# A nanobody against a DUF5666 domain-containing protein

The surface this nanobody covers is a patch of strands and adjoining loops, where hydrophobic side chains lie among polar and acidic ones. It belongs to a DUF5666 domain-containing protein from Verrucomicrobiota, and the sequence shown may be just one domain. All structures and binding outcomes here come from computation, and none has been measured.

Target sequence: MNLIYGEIVEVEVEDGMRFGNVTVSGAMKKVSLDLVQDVKKGDKVLLCDGVAIAKSNDSQITNFGNHVLGDSR

Starting nanobody: EVQLVESGGGLVQPGGSLRLSCAASGRTFSTFFKGWYRQAPGKGRELVAGIVVEGGMTGYADSVKGRFTISRDNAKNTLYLQMNSLRPEDTAVYYCAFAIKRYDGGRLRRFPYWGQGTLVTVSS

The two are predicted to dock like this:
Amino acid sequence: MNLIYGEIVEVEVEDGMRFGNVTVSGAMKKVSLDLVQDVKKGDKVLLCDGVAIAKSNDSQITNFGNHVLGDSR
Amino acid sequence: EVQLVESGGGLVQPGGSLRLSCAASGRTFSTFFKGWYRQAPGKGRELVAGIVVEGGMTGYADSVKGRFTISRDNAKNTLYLQMNSLRPEDTAVYYCAFAIKRYDGGRLRRFPYWGQGTLVTVSS
Repeated sequence: MNLIYGEIVEVEVEDGMRFGNVTVSGAMKKVSLDLVQDVKKGDKVLLCDGVAIAKSNDSQITNFGNHVLGDSR
Repeated sequence: EVQLVESGGGLVQPGGSLRLSCAASGRTFSTFFKGWYRQAPGKGRELVAGIVVEGGMTGYADSVKGRFTISRDNAKNTLYLQMNSLRPEDTAVYYCAFAIKRYDGGRLRRFPYWGQGTLVTVSS
């Protein structure tokens, strides 16, 4: 199980639940947005097993176990 | 079917400490992420600290790193946040959240659950 960043391409609602289509390393994934607020196209989110757990807004969330993401710069 | 109840909030002076607890009940055994979020007045809710259940990896917002420690007691089904060196900007309602995977109608679905929140006020 890995933590990765993705970028929101589209937000949609299915069965009353919010999902995002996100790009991750060039691939499209559908993820749950129920743990984050006010996300929109272009926002970056931190993903855990198909769920966005945080919105990356410039400086709020970093360093969630760096070994998976590989970029400590 | 899953309930999360936070406790431990209160009024504390700058430099003080508090320990928040989140007692979980119900069908929580397939939880894959546990986190503490906070919402300050006039701001959105933000992740403060979290645990990826598989492997036990933890992470922190930069603003709390080195001061806050997330931990869990699996036997008590309880998530903790130890908050040290508190500052006025830590004032917020703190929420715990669990993300749970479960088969529902033959499909693997992901369910977020939230507690009611506990208020932390850091003020002289």

Numbering runs sequentially along each chain, without an antibody scheme. The binder has three binding loops, CDR1 to CDR3, on a supporting framework. Each step makes one or more replacements in the parent sequence, meaning the best design so far, and is compared with it.

## The CDR1 and CDR2 side of the interface

Binder Gly59, in CDR2, only grazes target Asn63 and Phe64. Does G59A improve the predicted fit? No, predicted binding is about the same, and the parent sequence stays. The binder settles a little differently, with alanine brushing target Leu3 and Phe64. The added methyl group seems to find little to grip.

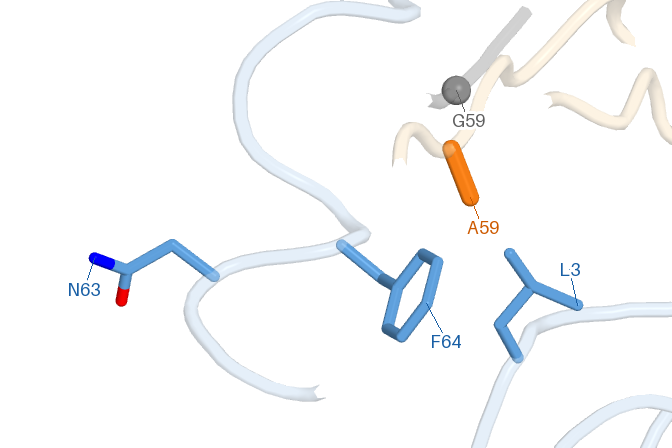
G59A near target Leu3, Asn63 and Phe64, with the old side chain in gray, the new one in orange and target residues in blue. Dashes in these pictures mark polar contacts in a single prediction; only those that persist from model to model count as bonds in the text.

Binder Phe32, in CDR1, rests against target Cys48, Asp49 and Val51. If the budget covers only variants predicted to bind better, does F32I qualify? It does: predicted binding rises, and this becomes the parent sequence. Isoleucine itself contacts only target Asp49, but binder Ala99 now meets target Val51, and binder Tyr60 forms a backbone hydrogen bond with target Thr62. Although some contacts are lost elsewhere, removing the ring may let the surrounding surfaces seat better.

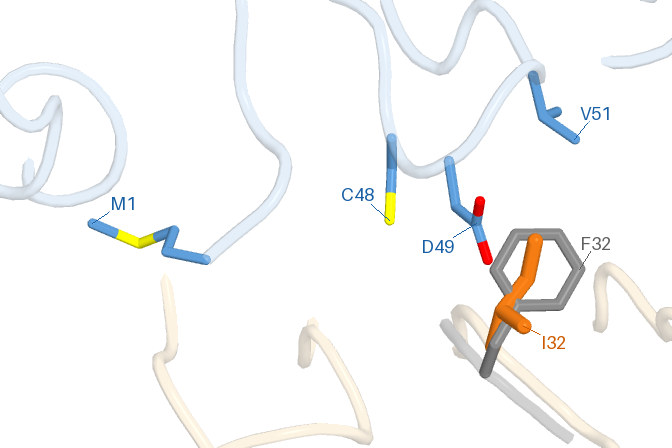
F32I with target Met1, Cys48, Asp49 and Val51.

Binder Met57, in CDR2, lies against target Met1, Phe64 and His67. Is M57Q expected to keep, gain or lose binding? It is likely to keep it, and the parent sequence is unchanged. The more polar glutamine only skims target Met1, which suggests that methionine's packing here contributes little.

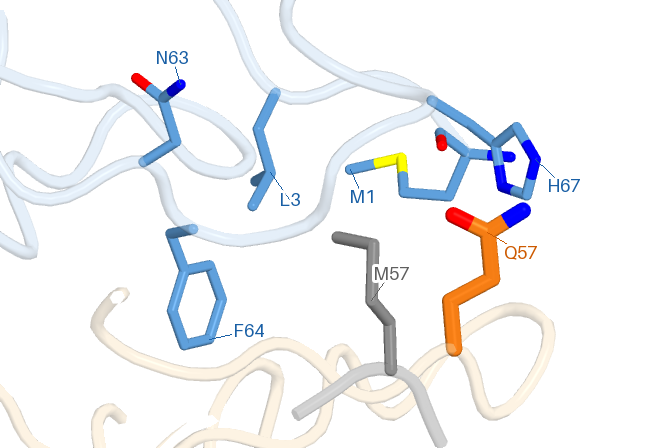
M57Q with target Met1, Leu3, Phe64 and His67.

Binder Phe33, in CDR1, contacts target Ile53. Is F33N a predicted gain, loss or wash? A large loss, so it is dropped. The model cannot place this binder with confidence, leaving no new contacts to interpret. A small polar amide is probably a poor substitute for a ring against a hydrophobic side chain.

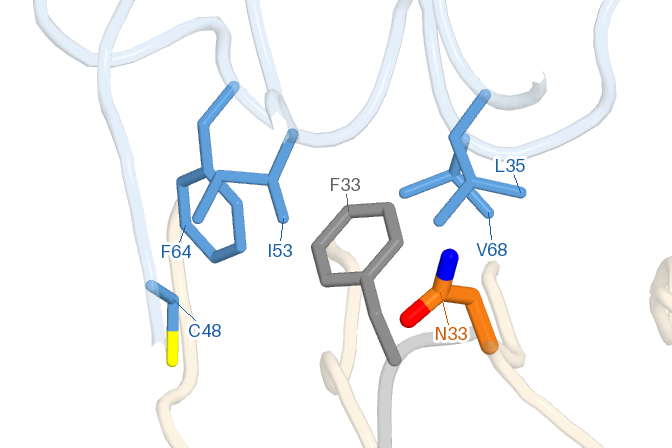
F33N with target Leu35, Cys48, Ile53 and Phe64.

Binder Gly50, in CDR2, lightly touches target Phe64. Does G50Q improve complementarity in the model? No, predicted binding worsens, and glycine stays. Glutamine makes a hydrogen bond to target Asn63, while binder Val52 loses contact with target Phe64. The new bond may not repay the cost of fitting a long polar side chain where there was none.

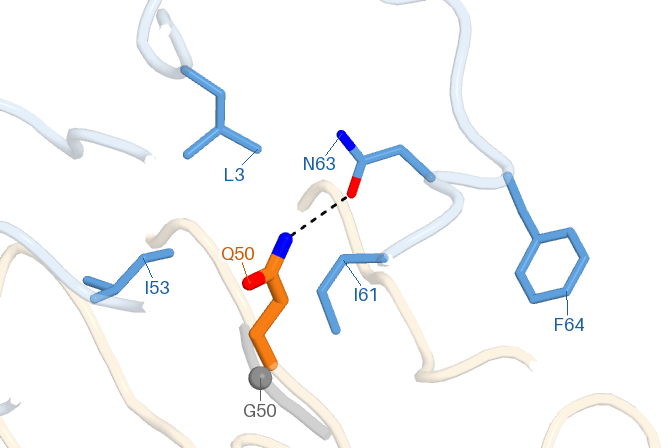
G50Q with target Ile53, Asn63 and Phe64.

## The Asp49 loop and the target's amino terminus

Binder Phe29, in CDR1, has no steady target contact, and Gly59 grazes target Ile61 through Phe64. Binder Arg110, in CDR3, makes a salt bridge and a hydrogen bond with target Asp49 and leans on target Gly50 and Val51. Does F29S+G59A+R110Y earn a place among variants predicted to bind better? It does, and all three replacements enter the parent sequence.

Ser29 stays clear of the target, and Ala59 makes only light contacts. Tyr110 hydrogen-bonds to target Asp49 and lies along Asp49, Gly50 and Val51, so a positive charge seems unnecessary here. Tyrosine is a plausible contributor, especially as G59A alone was neutral earlier, but this step cannot apportion the credit.

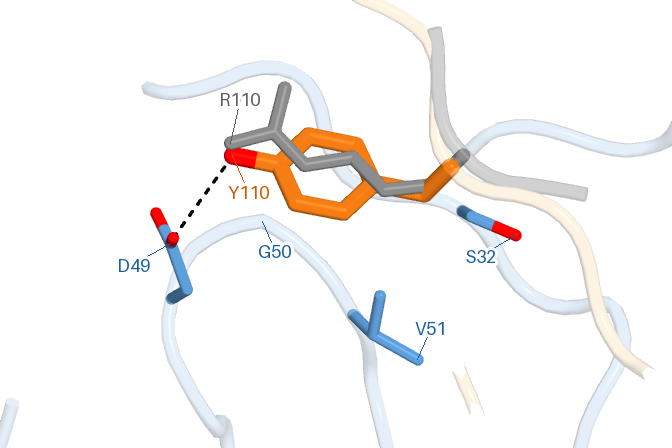
R110Y with target Ser32, Asp49, Gly50 and Val51.

Binder Met57 now sits against target Asn2 and Leu3. Should M57I keep, gain or lose predicted binding? It should keep it, and is not carried forward. Isoleucine retains the Asn2 contact, while nearby backbone hydrogen bonds are lost and other packing appears. As with glutamine, the position seems tolerant.

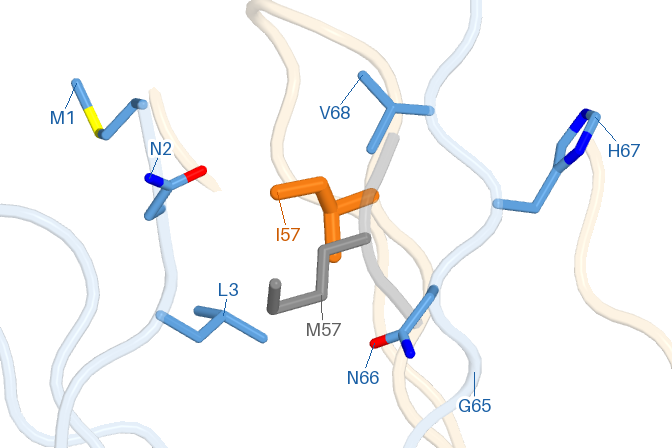
M57I with target Met1, Asn2, Leu3 and His67.

Binder Ile32 contacts target Cys48 and Asp49. Does the model call I32H a gain, a loss or a wash? A loss, so isoleucine remains. Histidine keeps both contacts and adds target Met1, but binder Lys101 loses its salt bridge to target Asp49, and binder Arg107 comes near the like-charged target Lys30. The ring may be nudging the binder into poorer charge pairing.

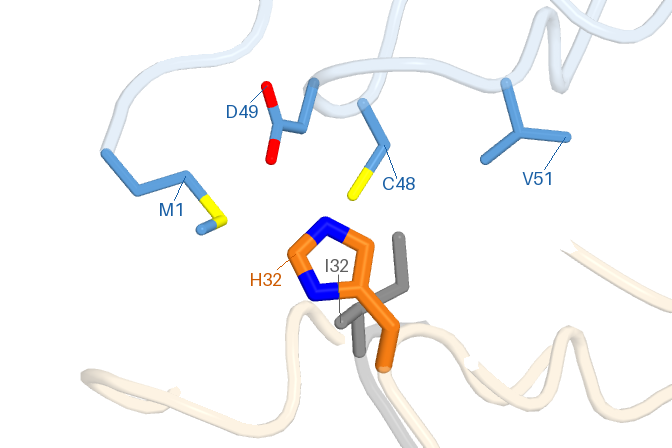
I32H with target Met1, Cys48, Asp49 and Val51.

Binder Tyr110 hydrogen-bonds to target Asp49 and covers the stretch from there to Val51. Does Y110S improve the computed fit? No, predicted binding worsens, and tyrosine is retained. Serine only brushes target Met17, Ser32 and Val51. It has a hydroxyl too, but apparently lacks the reach and surface that tyrosine and arginine bring to this loop.

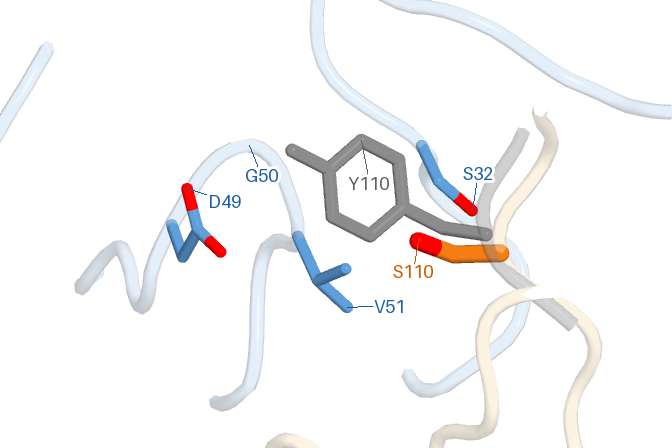
Y110S with target Ser32, Asp49, Gly50 and Val51.

Binder Phe33 rests on target Cys48 and Ile53, Gly56 in CDR2 grazes target Asn66, and Tyr110 holds the target's Asp49 loop. With room only for predicted improvements, does F33Q+G56R+Y110N make the cut? It does not: predicted binding falls sharply, and the set is discarded.

The binder adopts a different pose. Gln33 hydrogen-bonds to target Ser32 and touches Leu35, Arg56 finds no steady partner, and Asn110 meets target Phe19 and the backbone of Lys30. Losing both aromatic rings probably matters, given the earlier steps at 33 and 110, but no single replacement can be blamed.

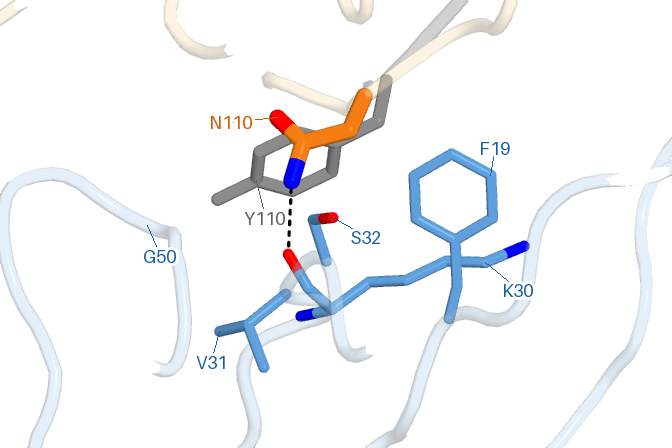
Y110N with target Phe19, Lys30 and Ser32, the old binder overlaid on the new pose.

## The edges of the interface

Binder Arg107, in CDR3, has only glancing contact with target Glu14. Is R107L likely to keep, gain or lose binding? It is predicted to keep it, and the parent sequence stands. Leucine has no steady target contact, so the nearby opposite charges seem to add little in this pose.

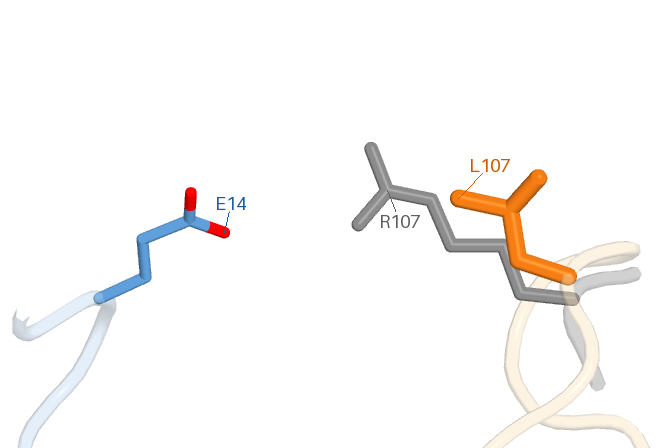
R107L with target Glu14.

Binder Pro112, in CDR3, sits against target Asp34. Is the forecast for P112H a gain, a loss or a wash? A wash, so proline stays. Histidine hydrogen-bonds to target Ser32 and touches Asp34 and Leu35. These additions may be offset elsewhere, as binder Ile32 leaves target Cys48 and binder Thr58 loses a backbone hydrogen bond.

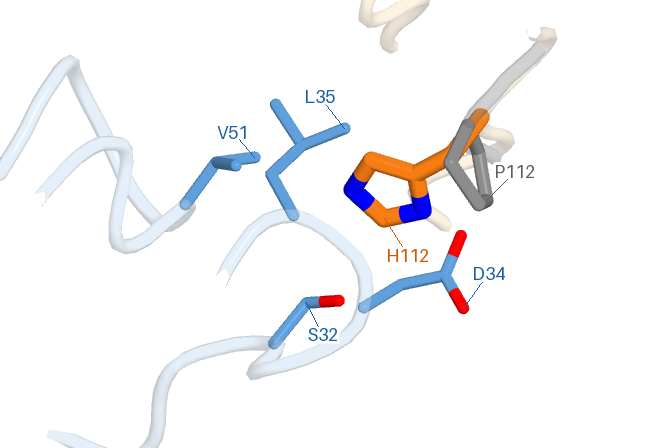
P112H with target Ser32, Asp34 and Leu35.

Binder Thr58, in CDR2, pairs backbone to backbone with target Phe64. Does T58Y make the modelled interface more complementary? No, predicted binding is essentially unchanged, and it is not adopted. Tyrosine pairs with target Gly65 instead and lays its ring against Asn66 and His67, while binder Tyr60 loses its hold on target Thr62 and Phe64. This edge appears to trade one arrangement for another of similar worth.

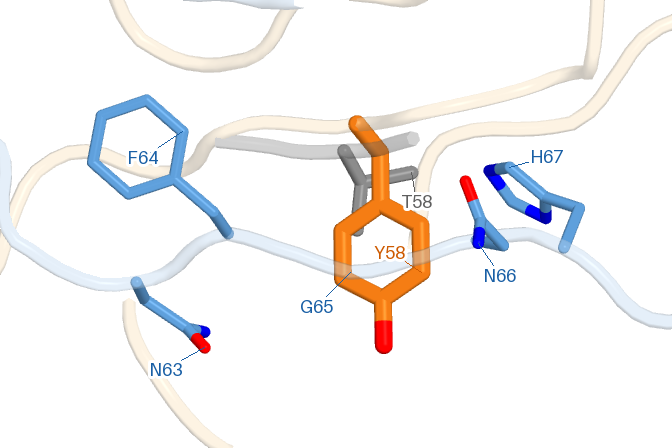
T58Y with target Phe64, Gly65, Asn66 and His67.

## The Cys48 patch and its surroundings

Binder Ile32 lies against target Cys48 and Asp49. Would I32W qualify if only predicted gains were funded? It would not: predicted binding drops steeply, and isoleucine is kept. Tryptophan contacts target Cys48 and Val51, while binder Phe33, Ala99 and Tyr110 lose packing with target Cys48, Val51 and Asp49, respectively. Phenylalanine, histidine and tryptophan all fare worse than isoleucine, suggesting that a ring here crowds its neighbors.

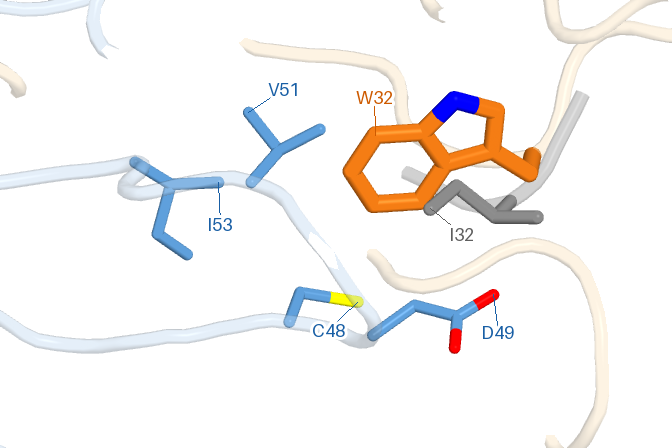
I32W with target Cys48, Asp49, Val51 and Ile53.

Binder Val52, in CDR2, touches target Met1, Leu3 and Cys48. Is V52M expected to keep, gain or lose binding? It is likely to gain, and becomes the parent sequence. Methionine reaches target Leu46 while keeping Cys48. The binder repositions, bringing its Phe33 against target Leu35 and its Leu47 against target Phe64, and its Thr58 and Tyr60 give up their earlier backbone partners. The longer, flexible side chain probably fills this hydrophobic patch better.

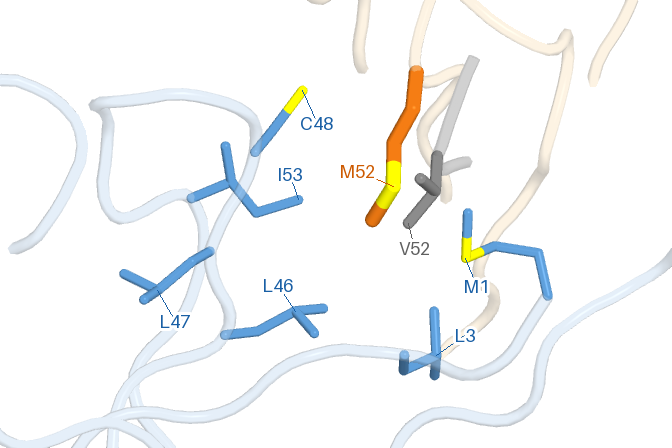
V52M with target Met1, Leu3, Leu46 and Cys48.

Binder Ser30, in CDR1, has no steady target contact. Binder Met57 touches target Met1, Asn2, Leu3 and Asn66, and binder Arg109, in CDR3, skims target Asp15 and Met17. Is S30G+M57I+R109K a computed gain, loss or wash? A wash, and none of it is carried forward. Ile57 keeps only target Met1, while Gly30 and Lys109 have no steady partners. The result fits the tolerance seen at 57, though offsetting effects cannot be excluded.

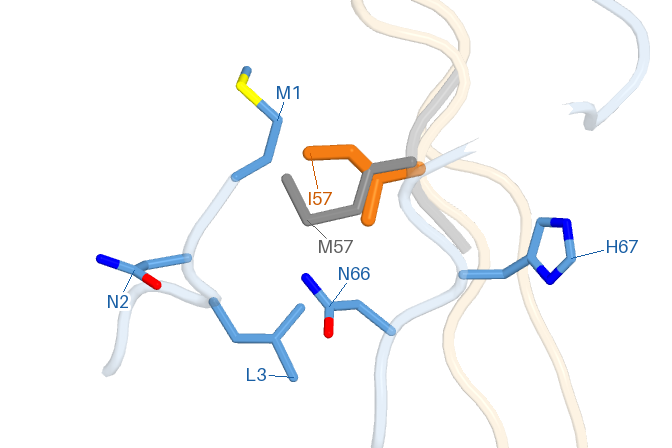
M57I with target Met1, Asn2, Leu3 and Asn66.

Binder Phe33 now spans target Leu35, Cys48 and Ile53. Does F33L improve the predicted fit? No, predicted binding is far worse, and phenylalanine stays. Leucine retains target Cys48 and Ile53 but misses Leu35. The binder moves, and its Met52 loses target Leu46. Together with the polar replacements, this suggests that the site needs the ring's size and flat shape as well as its hydrophobicity.

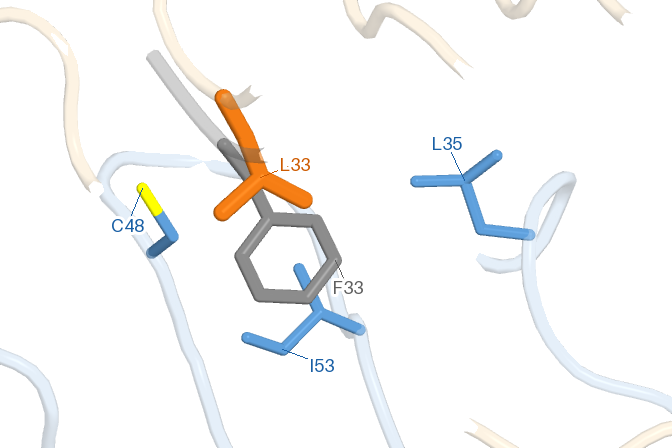
F33L with target Leu35, Cys48 and Ile53.

Binder Ser30 makes no lasting contact with the target. Does S30G alone meet the bar of a predicted improvement? It does not: predicted binding is flat, and serine remains. Glycine makes no steady contact either, so there is probably little at stake for the interface.

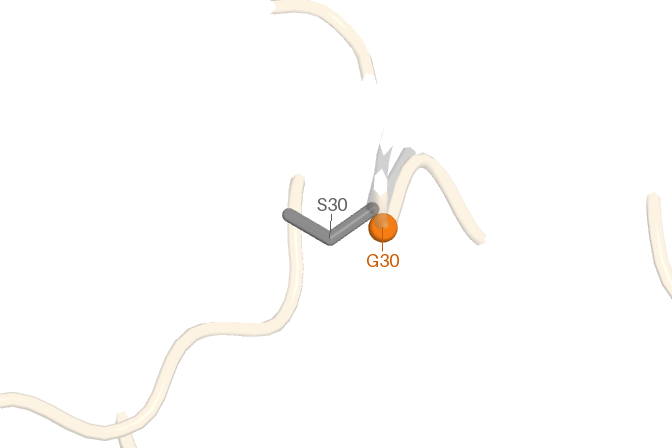
S30G, with no target residue close enough to be drawn.

## What this target wants from a binder

The best design carries F29S+F32I+V52M+G59A+R110Y. It is predicted to bind far better than the starting nanobody, and its interface is modelled with confidence.

Final nanobody: EVQLVESGGGLVQPGGSLRLSCAASGRTSSTIFKGWYRQAPGKGRELVAGIMVEGGMTAYADSVKGRFTISRDNAKNTLYLQMNSLRPEDTAVYYCAFAIKRYDGGRLRYFPYWGQGTLVTVSS

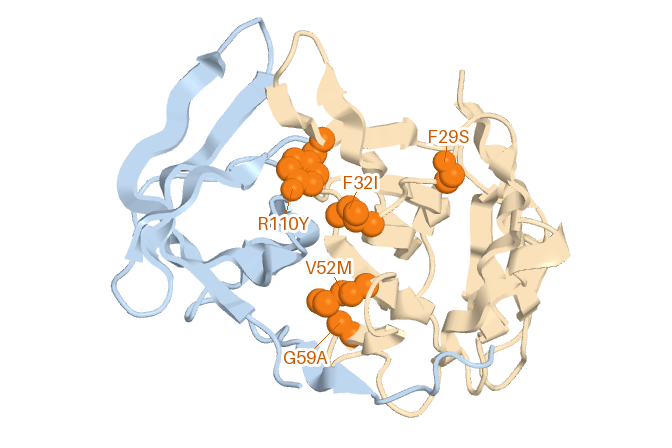
The whole final complex, with the target in pale blue, the binder in pale orange and side chains that differ from the start as orange spheres.

The predictions favor a closely fitted hydrophobic center around target Cys48. Binder position 33 is best served by phenylalanine, spanning target Leu35, Cys48 and Ile53. Position 32 prefers a compact aliphatic side chain, isoleucine, and position 52 benefits from methionine's reach toward target Leu46.

At the target's Asp49 loop, the models favor a long side chain at binder position 110 that can both pack and hydrogen-bond, as tyrosine does, with binder Lys101 supplying a salt bridge. In the framework, binder Tyr37 and Arg45 hydrogen-bond to target Ile53 and Gln37, binder Leu47 covers target Ile53, Ala54 and Phe64, and binder Trp114 meets target Leu35. These framework positions and Lys101 are never varied, so their importance is inferred from structure alone.

Binder positions 30, 57, 58, 107 and 112 tolerate the replacements tried without a predicted gain, although Arg107 does pair with target Glu14 in the final model. The predictions argue against rings at 32, smaller or polar side chains at 33, glutamine in place of binder Gly50, and short side chains at 110. They also give little reward to a new hydrogen bond that comes at the expense of neighboring packing.